Interviewer: The target is a bacterial FlgD/Vpr Ig-like domain-containing protein: MKNSILSGPLNQKKQIPKKYALYQNYPNPFNPTTVIRYDLPFAGRVDLEIYNILGQRVKTLVSAYQSAGRKSVVWDGKNDAGNLVSSGIYIYRMKTAKFRKCLKLVVLK

The starting binder is a nanobody, numbered sequentially along its chain: QVQLQESGGGLVQAGGSLRLSCAVSGSGLRTLESGWYRQAPGKQREFVASITNNGITNYRDSVKGRFTISRDNAKNTVYLQMNSLKPEDTAVYYCNAEAIDLRDLTSLREYWGQGTQVTVSS

Predicted starting complex, target first:
């Protein structure tokens, strides 16, 4: 009886995602921090930004060229000036050349 | 139901100026970011400038210092002031807006105007 060794490009733990994705942050609601996860099937420019419900941008979490893969970033509830934002609903938006999506999150205090 | 209407294009000599306007009409939306793209004949559409509701701007490197994007929130209008125009600025300029539905807050949509021609000659 032969013990088979299975090999293939997609059997490895380091699988590249097949599609762009933006996931719901966790925890949500959060205090003091949350993790936002997202998938890149291809390398490229990625922007991930926080807006308040008035449409004002309060934080840039990611603005960089990134390799393909599964990604995450932590938000500590601070704006670009380093100040804590108020409690409430915020929107996080991911944008690449080929993908855009937003989701809402809730900041607790 | 959402419409973007560009105006202000035209023919101008090198070194001249034009001001483009983009009026956004429609209700039930919250704009996150507005901006301008351009496309010259035979070339791909390229980013020119963008602005958020709170005035955070970004520019293509080749237009920095010559172009200024601004917005008037009361008129729901975005402007592109183009100074020191060069023949390579000749293109159709498209207004763009990215907005969310106020009832959903997760329905992100992108809107485009029909474009306005800018021609810079000597």
């Amino acid at each position: 009886m032969k013990n088979s060794i299975l090999s293939g490009p997609l059997n490895q733990k380091k699988q590249i995602p097949k599609k762009y994705a933006l996931y719901q942050n966790y925890p949500n609601p959060f205090n003091p921090t949350t993790v936002i996860r997202y998938d890149l099937p291809f390398a490229g420019r990625v922007d991930l930004e926080i807006y308040n419900i008035l449409g004002q941008r309060v934080k840039t979490l990611v603005s960089a060229y990134q390799s393909a893969g599964r990604k995450s970033v932590v938000w500590d509830g601070k704006n670009d000036a380093g100040n804590l934002v108020s409690s409430g609903i915020y929107i996080y938006r991911m944008k690449t050349a080929k993908f855009r999506k937003c989701l809402k999150l809730v900041v607790l205090k | 139901q959402v419409q973007l209407q560009e105006s202000g294009g035209g023919l101008v000599q090198a070194g001249g100026s034009l001001r483009l306007s983009c009026a956004v009409s429609g209700s039930g939306l919250r704009t996150l970011e507005s901006g301008w793209y351009r496309q010259a004949p035979g070339k791909q559409r390229e980013f020119v400038a963008s602005i958020t509701n709170n005035g955070i701007t970004n520019y293509r490197d080749s237009v920095k210092g010559r172009f200024t994007i601004s917005r008037d929130n009361a008129k729901n209008t975005v402007y592109l002031q183009m100074n020191s125009l060069k023949p390579e600025d000749t293109a159709v300029y498209y207004c763009n807006a990215e907005a969310i539905d106020l009832r959903d807050l997760t329905s992100l949509r992108e809107y485009w105007g029909q474009g306005t021609q800018v021609t810079v000659s000597s």

Designer: Every structure and binding effect here is computed, not measured.

Interviewer: Does changing the binder's Leu32 to Tyr, Asn54 to Tyr and Ile56 to Trp improve binding?

Designer: No, predicted binding is much worse, with no reliable pose. In the starting template, Leu32 in CDR1 rests on the target's Tyr51 and Gly55, while Asn54 and Ile56 in CDR2 hold its Gln56 and Arg57. Three large rings may crowd this patch.

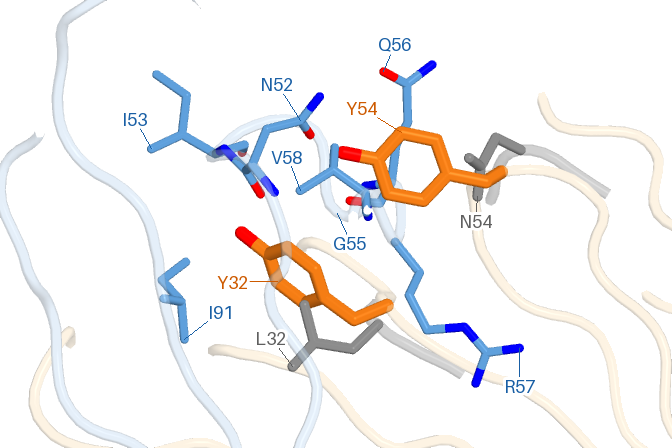
Leu32 to Tyr and Asn54 to Tyr, overlaid on the template's pose near target Gly55 and Arg57, with old side chains gray, new ones orange and target residues blue. Each close-up shows one of several predicted models, with close polar atoms joined by dashes; the discussion ignores those that don't recur across predictions.

Interviewer: Do Ile56 to Asp, Thr106 to Phe and Leu108 to Ile strengthen binding?

Designer: No, modelled binding is far weaker, and the pose uncertain. In CDR3, Thr106 lies against the target's Leu103 and Lys104, and Leu108 spans its Arg93, Arg100, Lys101 and Cys102. Even isoleucine, which branches nearer the backbone, might fit differently there.

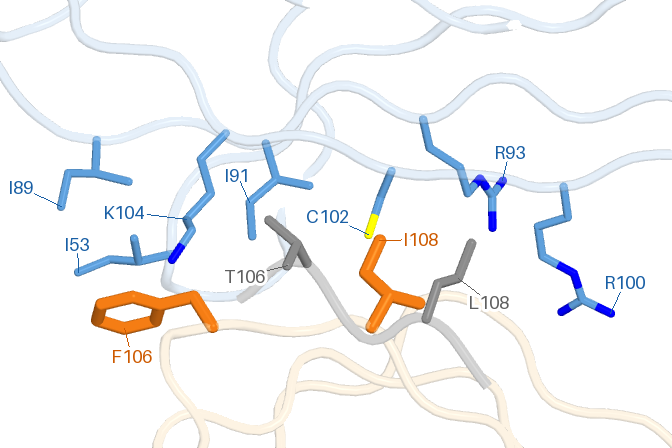
Leu108 to Ile and Thr106 to Phe beside target Arg93, Cys102 and Lys104.

Interviewer: True or false: with Leu32 to Ile, Ile56 to Phe and Leu108 to His, the binder falls behind the template.

Designer: True, it is predicted to bind far less well. Ile32 and Phe56 keep their partners, but His108 loses the target's Arg93 and Lys101. The more polar ring may cover these side chains' nonpolar stems poorly.

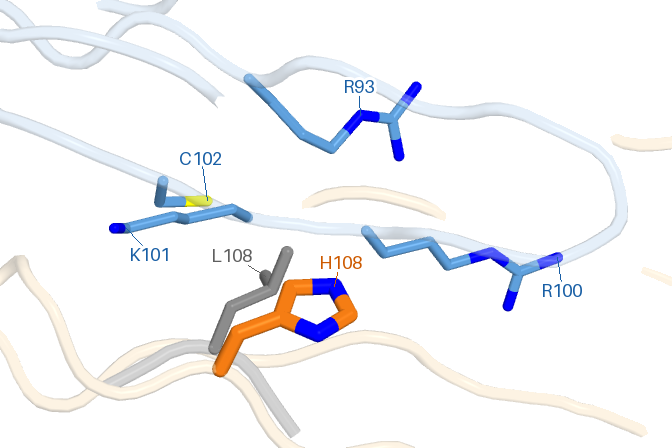
Leu108 to His beside target Arg93, Arg100, Lys101 and Cys102.

Interviewer: Do Leu32 to Thr, Thr106 to Asn and Glu110 to Tyr improve binding?

Designer: No, the prediction is much worse, without a dependable pose. Tyrosine cannot form the salt bridge that CDR3's Glu110 makes with the target's Arg100, and threonine offers less nonpolar surface at 32. Either could matter.

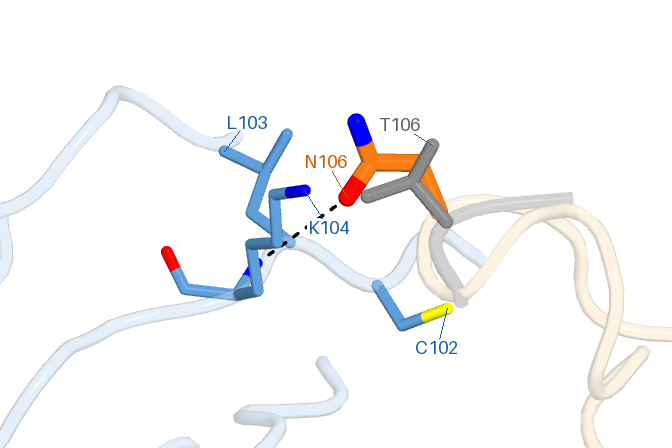
Thr106 to Asn beside target Cys102, Leu103 and Lys104.

Interviewer: Do Leu32 to Phe, Glu33 to Asn, Asn53 to Gly and Asp104 to Arg strengthen binding?

Designer: No, computed binding weakens sharply and no clear pose emerges. Glu33 forms salt bridges with the target's Arg93 and Lys95, which neutral asparagine cannot. The binder's Arg104 also puts positive charge where aspartate grazed the target's Lys104.

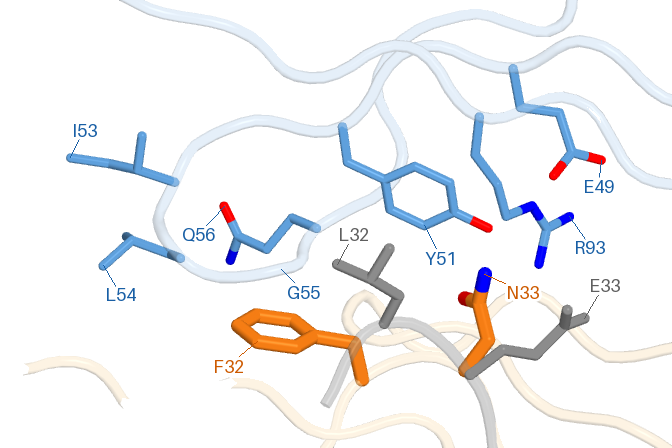
Glu33 to Asn and Leu32 to Phe, overlaid on the template's pose near target Tyr51 and Arg93.

Interviewer: True or false: Arg30 to Ile, Thr31 to Val and Thr106 to Asn leave the binder behind the template.

Designer: False, it is predicted to bind better and becomes the template. Arg30's hydrogen bond to the target's Ile53 backbone goes, Ile30 and Val31 only brush the target, and Asn106 has no lasting contact. However, the binder's Leu102 now meets the target's Ile53 and Ile91, and its Ile100 shifts from Ile91 to Cys102. That repacking may help, as may removing a positive charge near a basic surface.

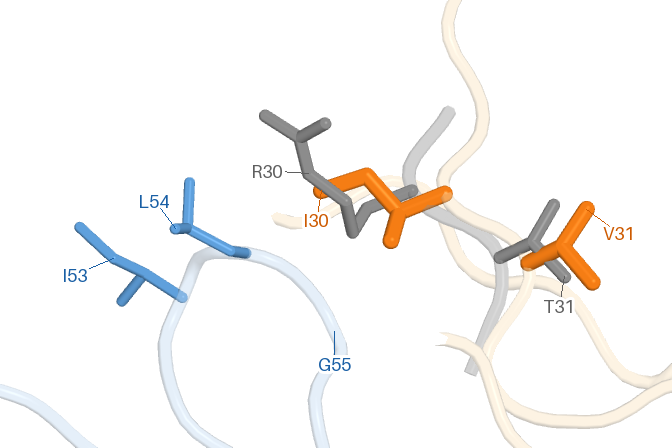
Arg30 to Ile and Thr31 to Val beside target Ile53, Leu54 and Gly55.

Interviewer: Do Val31 to Ala, Glu33 to Tyr, Asn53 to Leu and Glu110 to Lys improve binding?

Designer: No, predicted binding is far worse, with no trustworthy pose. The acids paired with the target's Lys95 and Arg100 both disappear, and Lys110 would probably repel that arginine. Leucine also lacks the polar group of Asn53, which hydrogen-bonds to the target's Leu54 backbone.

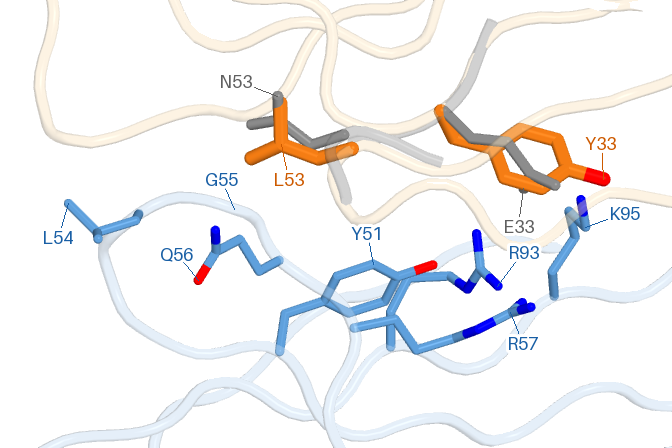
Asn53 to Leu and Glu33 to Tyr, overlaid on the template's pose near target Leu54 and Lys95.

Interviewer: Do Glu33 to His, Glu98 to Arg, Ile100 to Asp and Leu108 to Val strengthen binding?

Designer: No, modelled binding drops steeply and the placement is uncertain. CDR3's Glu98 bridges the target's Arg93 and Arg100, so reversing its charge likely brings repulsion. The binder's Asp100 also puts charge into a nonpolar contact with the target's Cys102.

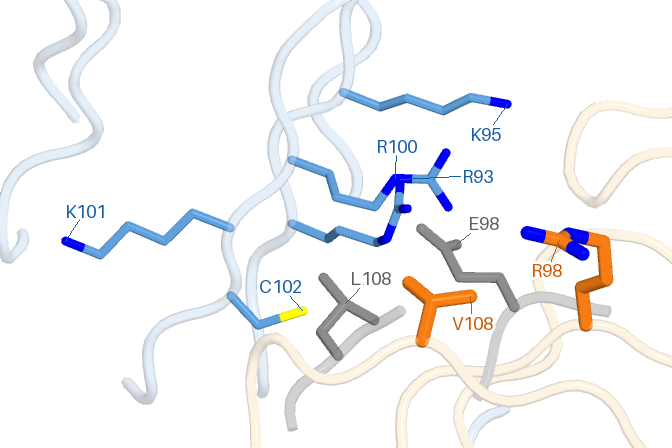
Leu108 to Val and Glu98 to Arg beside target Arg93 and Arg100.

Interviewer: True or false: with Asn53 to Phe, Leu105 to Glu and Glu110 to Arg, the binder trails the template.

Designer: True, by a wide predicted margin, and without a settled pose. Leu105 lies along the target's Cys102, Leu103 and Lys104, where glutamate may be costly to bury. Arg110 would again face the target's Arg100 with like charge.

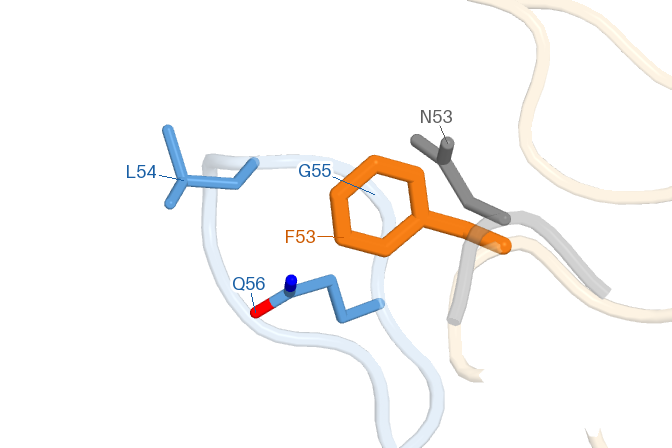
Asn53 to Phe, overlaid on the template's pose near target Leu54, Gly55 and Gln56.

Interviewer: Do Asn53 to Tyr, Asn54 to Gln, Leu105 to Lys and Leu108 to Tyr improve binding?

Designer: No, computed binding is much worse, with no convincing pose. Both asparagines hydrogen-bond to the target's backbone, at Leu54 and Arg57, and longer replacements may not fit. Two packing leucines go as well, so the cause is unclear.

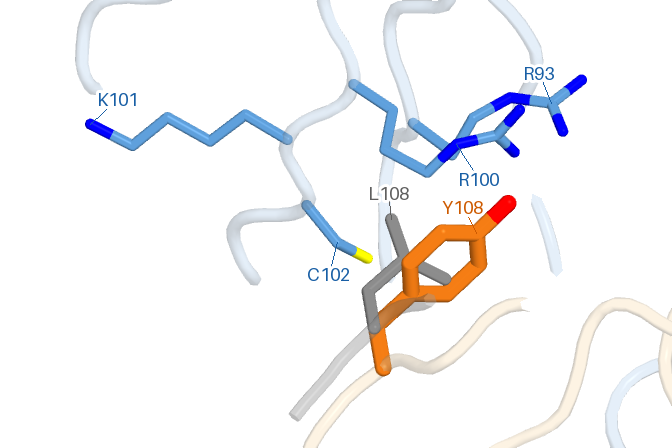
Leu108 to Tyr, overlaid on the template's pose near target Arg93, Arg100 and Cys102.

Interviewer: Do Glu98 to Asp, Ile100 to Val and Leu102 to Val strengthen binding?

Designer: Yes, predicted binding strengthens, and this candidate becomes the template. Asp98 keeps both salt bridges, while Val100 only skims the target and Val102 lets go. The binder's Leu32 now reaches the target's Ile91 and Arg93, and Ile30 settles on its Ile53, although Leu105 loses some contact. A slimmer CDR3 may let CDR1 sit closer.

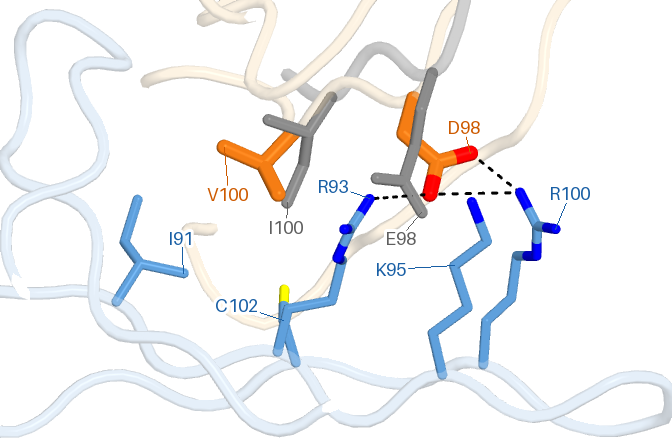
Glu98 to Asp and Ile100 to Val beside target Ile91, Arg93 and Arg100.

Interviewer: True or false: Thr52 to Phe, Asn54 to Glu, Ser107 to Tyr and Leu108 to Phe put the binder behind the template.

Designer: True, far behind in the prediction. Phe52 adds contact with the target's Tyr51 and Glu54 pairs with its Arg57, while Tyr107 makes no stable contact. But Phe108 misses the target's Arg93, Leu32 leaves its Ile91 and Ile56 leaves its Arg57. The rings may disturb the overall fit.

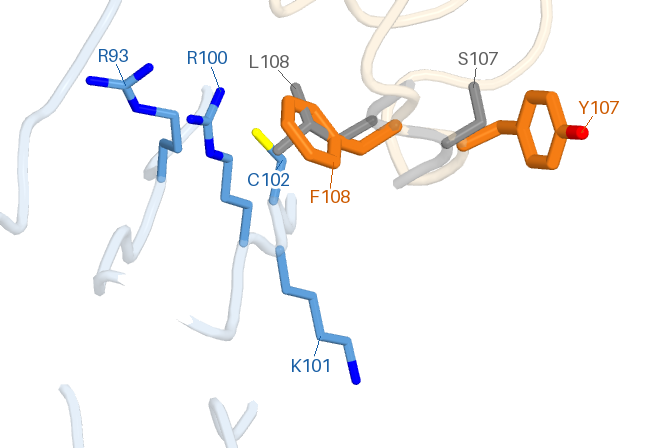
Leu108 to Phe and Ser107 to Tyr beside target Arg93, Arg100 and Cys102.

Interviewer: Do Ile30 to Val, Glu33 to Gln, Asp98 to Tyr and Leu105 to Tyr improve binding?

Designer: No, modelled binding is far worse, and the pose unresolved. Losing both acids removes the salt bridges to the target's Arg93 and Lys95 and one to its Arg100, which plausibly explains much of the drop.

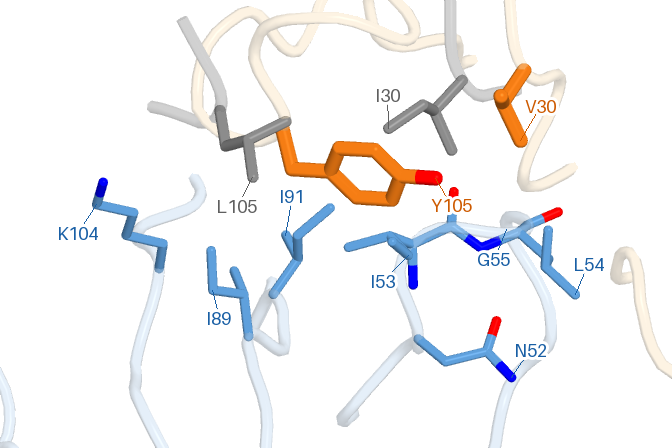
Leu105 to Tyr and Ile30 to Val, overlaid on the template's pose near target Ile53, Ile91 and Lys104.

Interviewer: Do Val31 to Leu, Glu33 to Asp and Thr52 to Gln strengthen binding?

Designer: No, predicted binding is much weaker. Asp33 keeps both salt bridges and Gln52 hydrogen-bonds to the target's Arg57. Yet Asn54 loses its hold on the target's Gln56 and Arg57, and Leu32 slips off its Ile91. The shorter acid or longer neighbors may shift the loops.

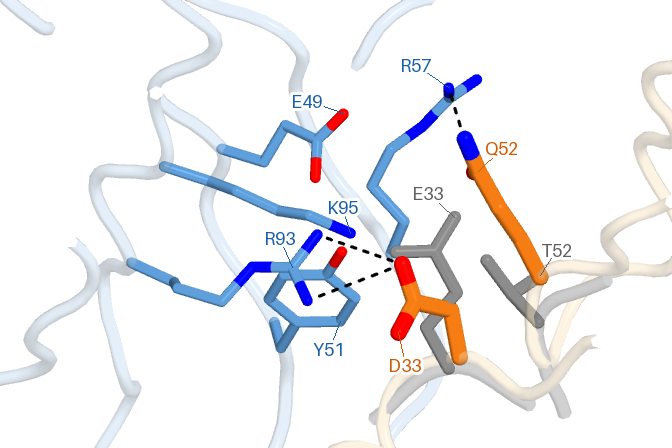
Glu33 to Asp and Thr52 to Gln beside target Arg57, Arg93 and Lys95.

Interviewer: True or false: with Leu29 to Tyr, Asn53 to Gly, Asn58 to Lys and Ser107 to Lys, the binder trails the template.

Designer: False, computed binding improves, making this the template. Gly53 trades asparagine's hydrogen bond to the target's Leu54 for a backbone-to-backbone bond with its Gly55. Where Asn58 had no regular contact, Lys58 forms salt bridges with the target's Asp47 and Glu49, despite its Arg57 nearby. The binder's Val100 also packs against Ile91 and Cys102 of the target, while Tyr29 and Lys107 make little or no contact. The CDR2 changes look likeliest to help, but neither is isolated.

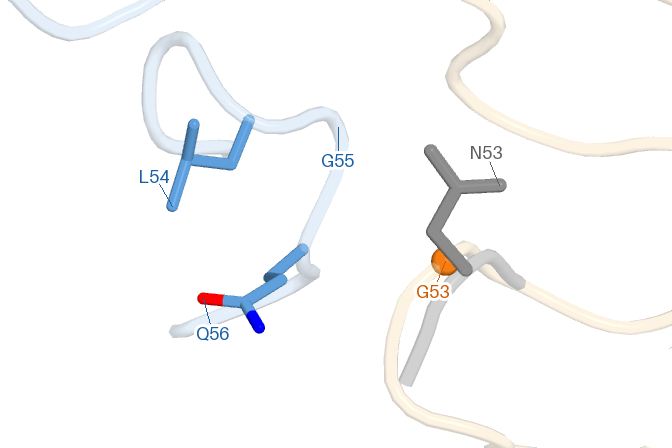
Asn53 to Gly beside target Leu54, Gly55 and Gln56.

Interviewer: Do Glu33 to Asp, Thr52 to Ile and Ile56 to Met improve binding?

Designer: No, the prediction is much worse. Asp33 keeps its salt bridges, and Ile52 and Met56 still touch the target's Arg57. But position 52 loses the target's Tyr51, Leu32 its Ile91, Gly53 its Gly55 and Lys58 its Glu49. Conservative edits seemingly can unseat their neighbors.

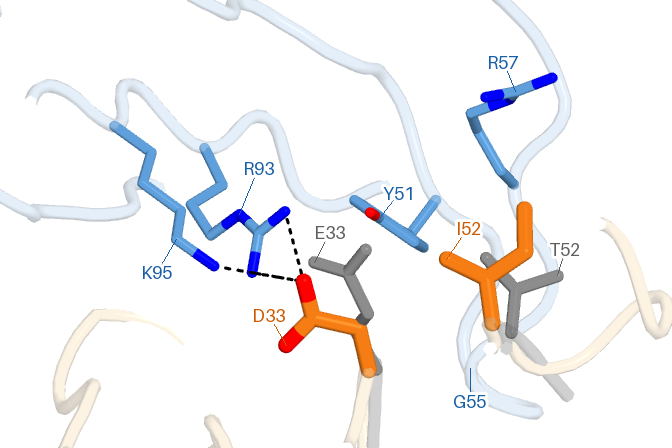
Glu33 to Asp and Thr52 to Ile beside target Tyr51, Arg57 and Arg93.

Interviewer: Do Leu32 to Val, Asn54 to Leu and Glu110 to Trp strengthen binding?

Designer: No, modelled binding falls sharply, with no reliable pose. Valine may not span the target's Tyr51, Ile91 and Arg93 as Leu32 does, and the other edits remove side chains that bond with its Arg57 backbone and Arg100.

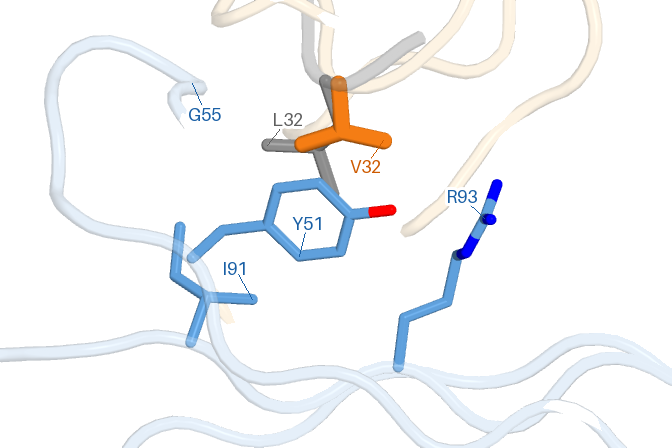
Leu32 to Val beside target Tyr51, Ile91 and Arg93.

Interviewer: True or false: Asn54 to Asp, Ile56 to Glu and Leu105 to Glu leave the binder behind the template.

Designer: True, predicted binding is far poorer. Asp54 and Glu56 both pair with the target's Arg57, but the hydrogen bond to its backbone goes, as does Lys58's bridge to its Glu49. Glu105 also abandons the target's Ile91 and Lys104. The new charge pairs apparently cannot repay those losses.

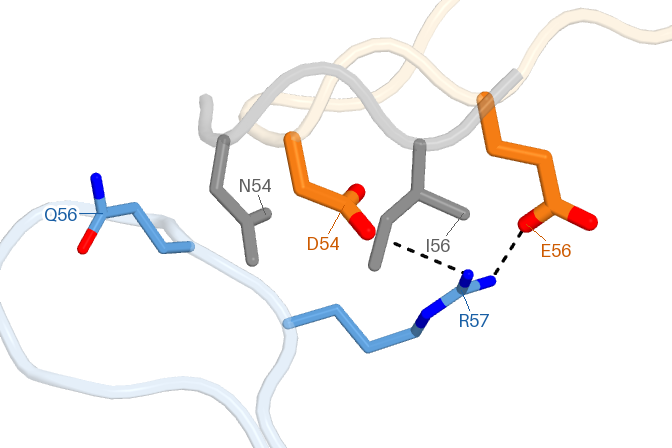
Asn54 to Asp and Ile56 to Glu beside target Gln56 and Arg57.

Interviewer: Which design is best overall?

Designer: The template carrying Tyr29, Ile30, Val31, Gly53, Lys58, Asp98, Val100, Val102, Asn106 and Lys107. It is predicted to bind far better than the start, with a confidently modelled interface: QVQLQESGGGLVQAGGSLRLSCAVSGSGYIVLESGWYRQAPGKQREFVASITGNGITKYRDSVKGRFTISRDNAKNTVYLQMNSLKPEDTAVYYCNADAVDVRDLNKLREYWGQGTQVTVSS

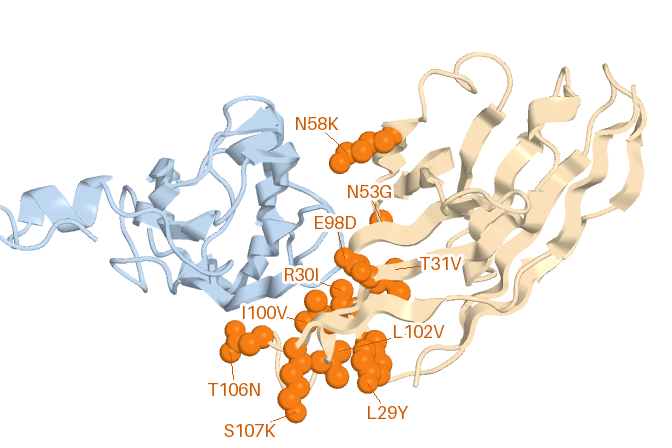
The final complex, with the target pale blue, the binder pale orange and side chains differing from the start as orange spheres.

Interviewer: What does this target want from a binder?

Designer: The predictions favor matched charges: binder Glu33, Asp98 and Glu110 facing the target's Arg93, Lys95 and Arg100, and Lys58 facing its Asp47 and Glu49. They favor aliphatic side chains at binder positions 30, 32, 100, 105 and 108, covering the target's Ile53, Tyr51, Ile91 and Cys102. The binder's Gly53, Asn54 and Asn106 bond to the target's backbone, while Thr52 and Ile56 rest on its Arg57.

They argue against neutralizing or reversing those acids, crowding the interface with aromatic rings, and trading packing or backbone bonds for extra salt bridges. Since edits always come in groups, each single-position preference remains an inference.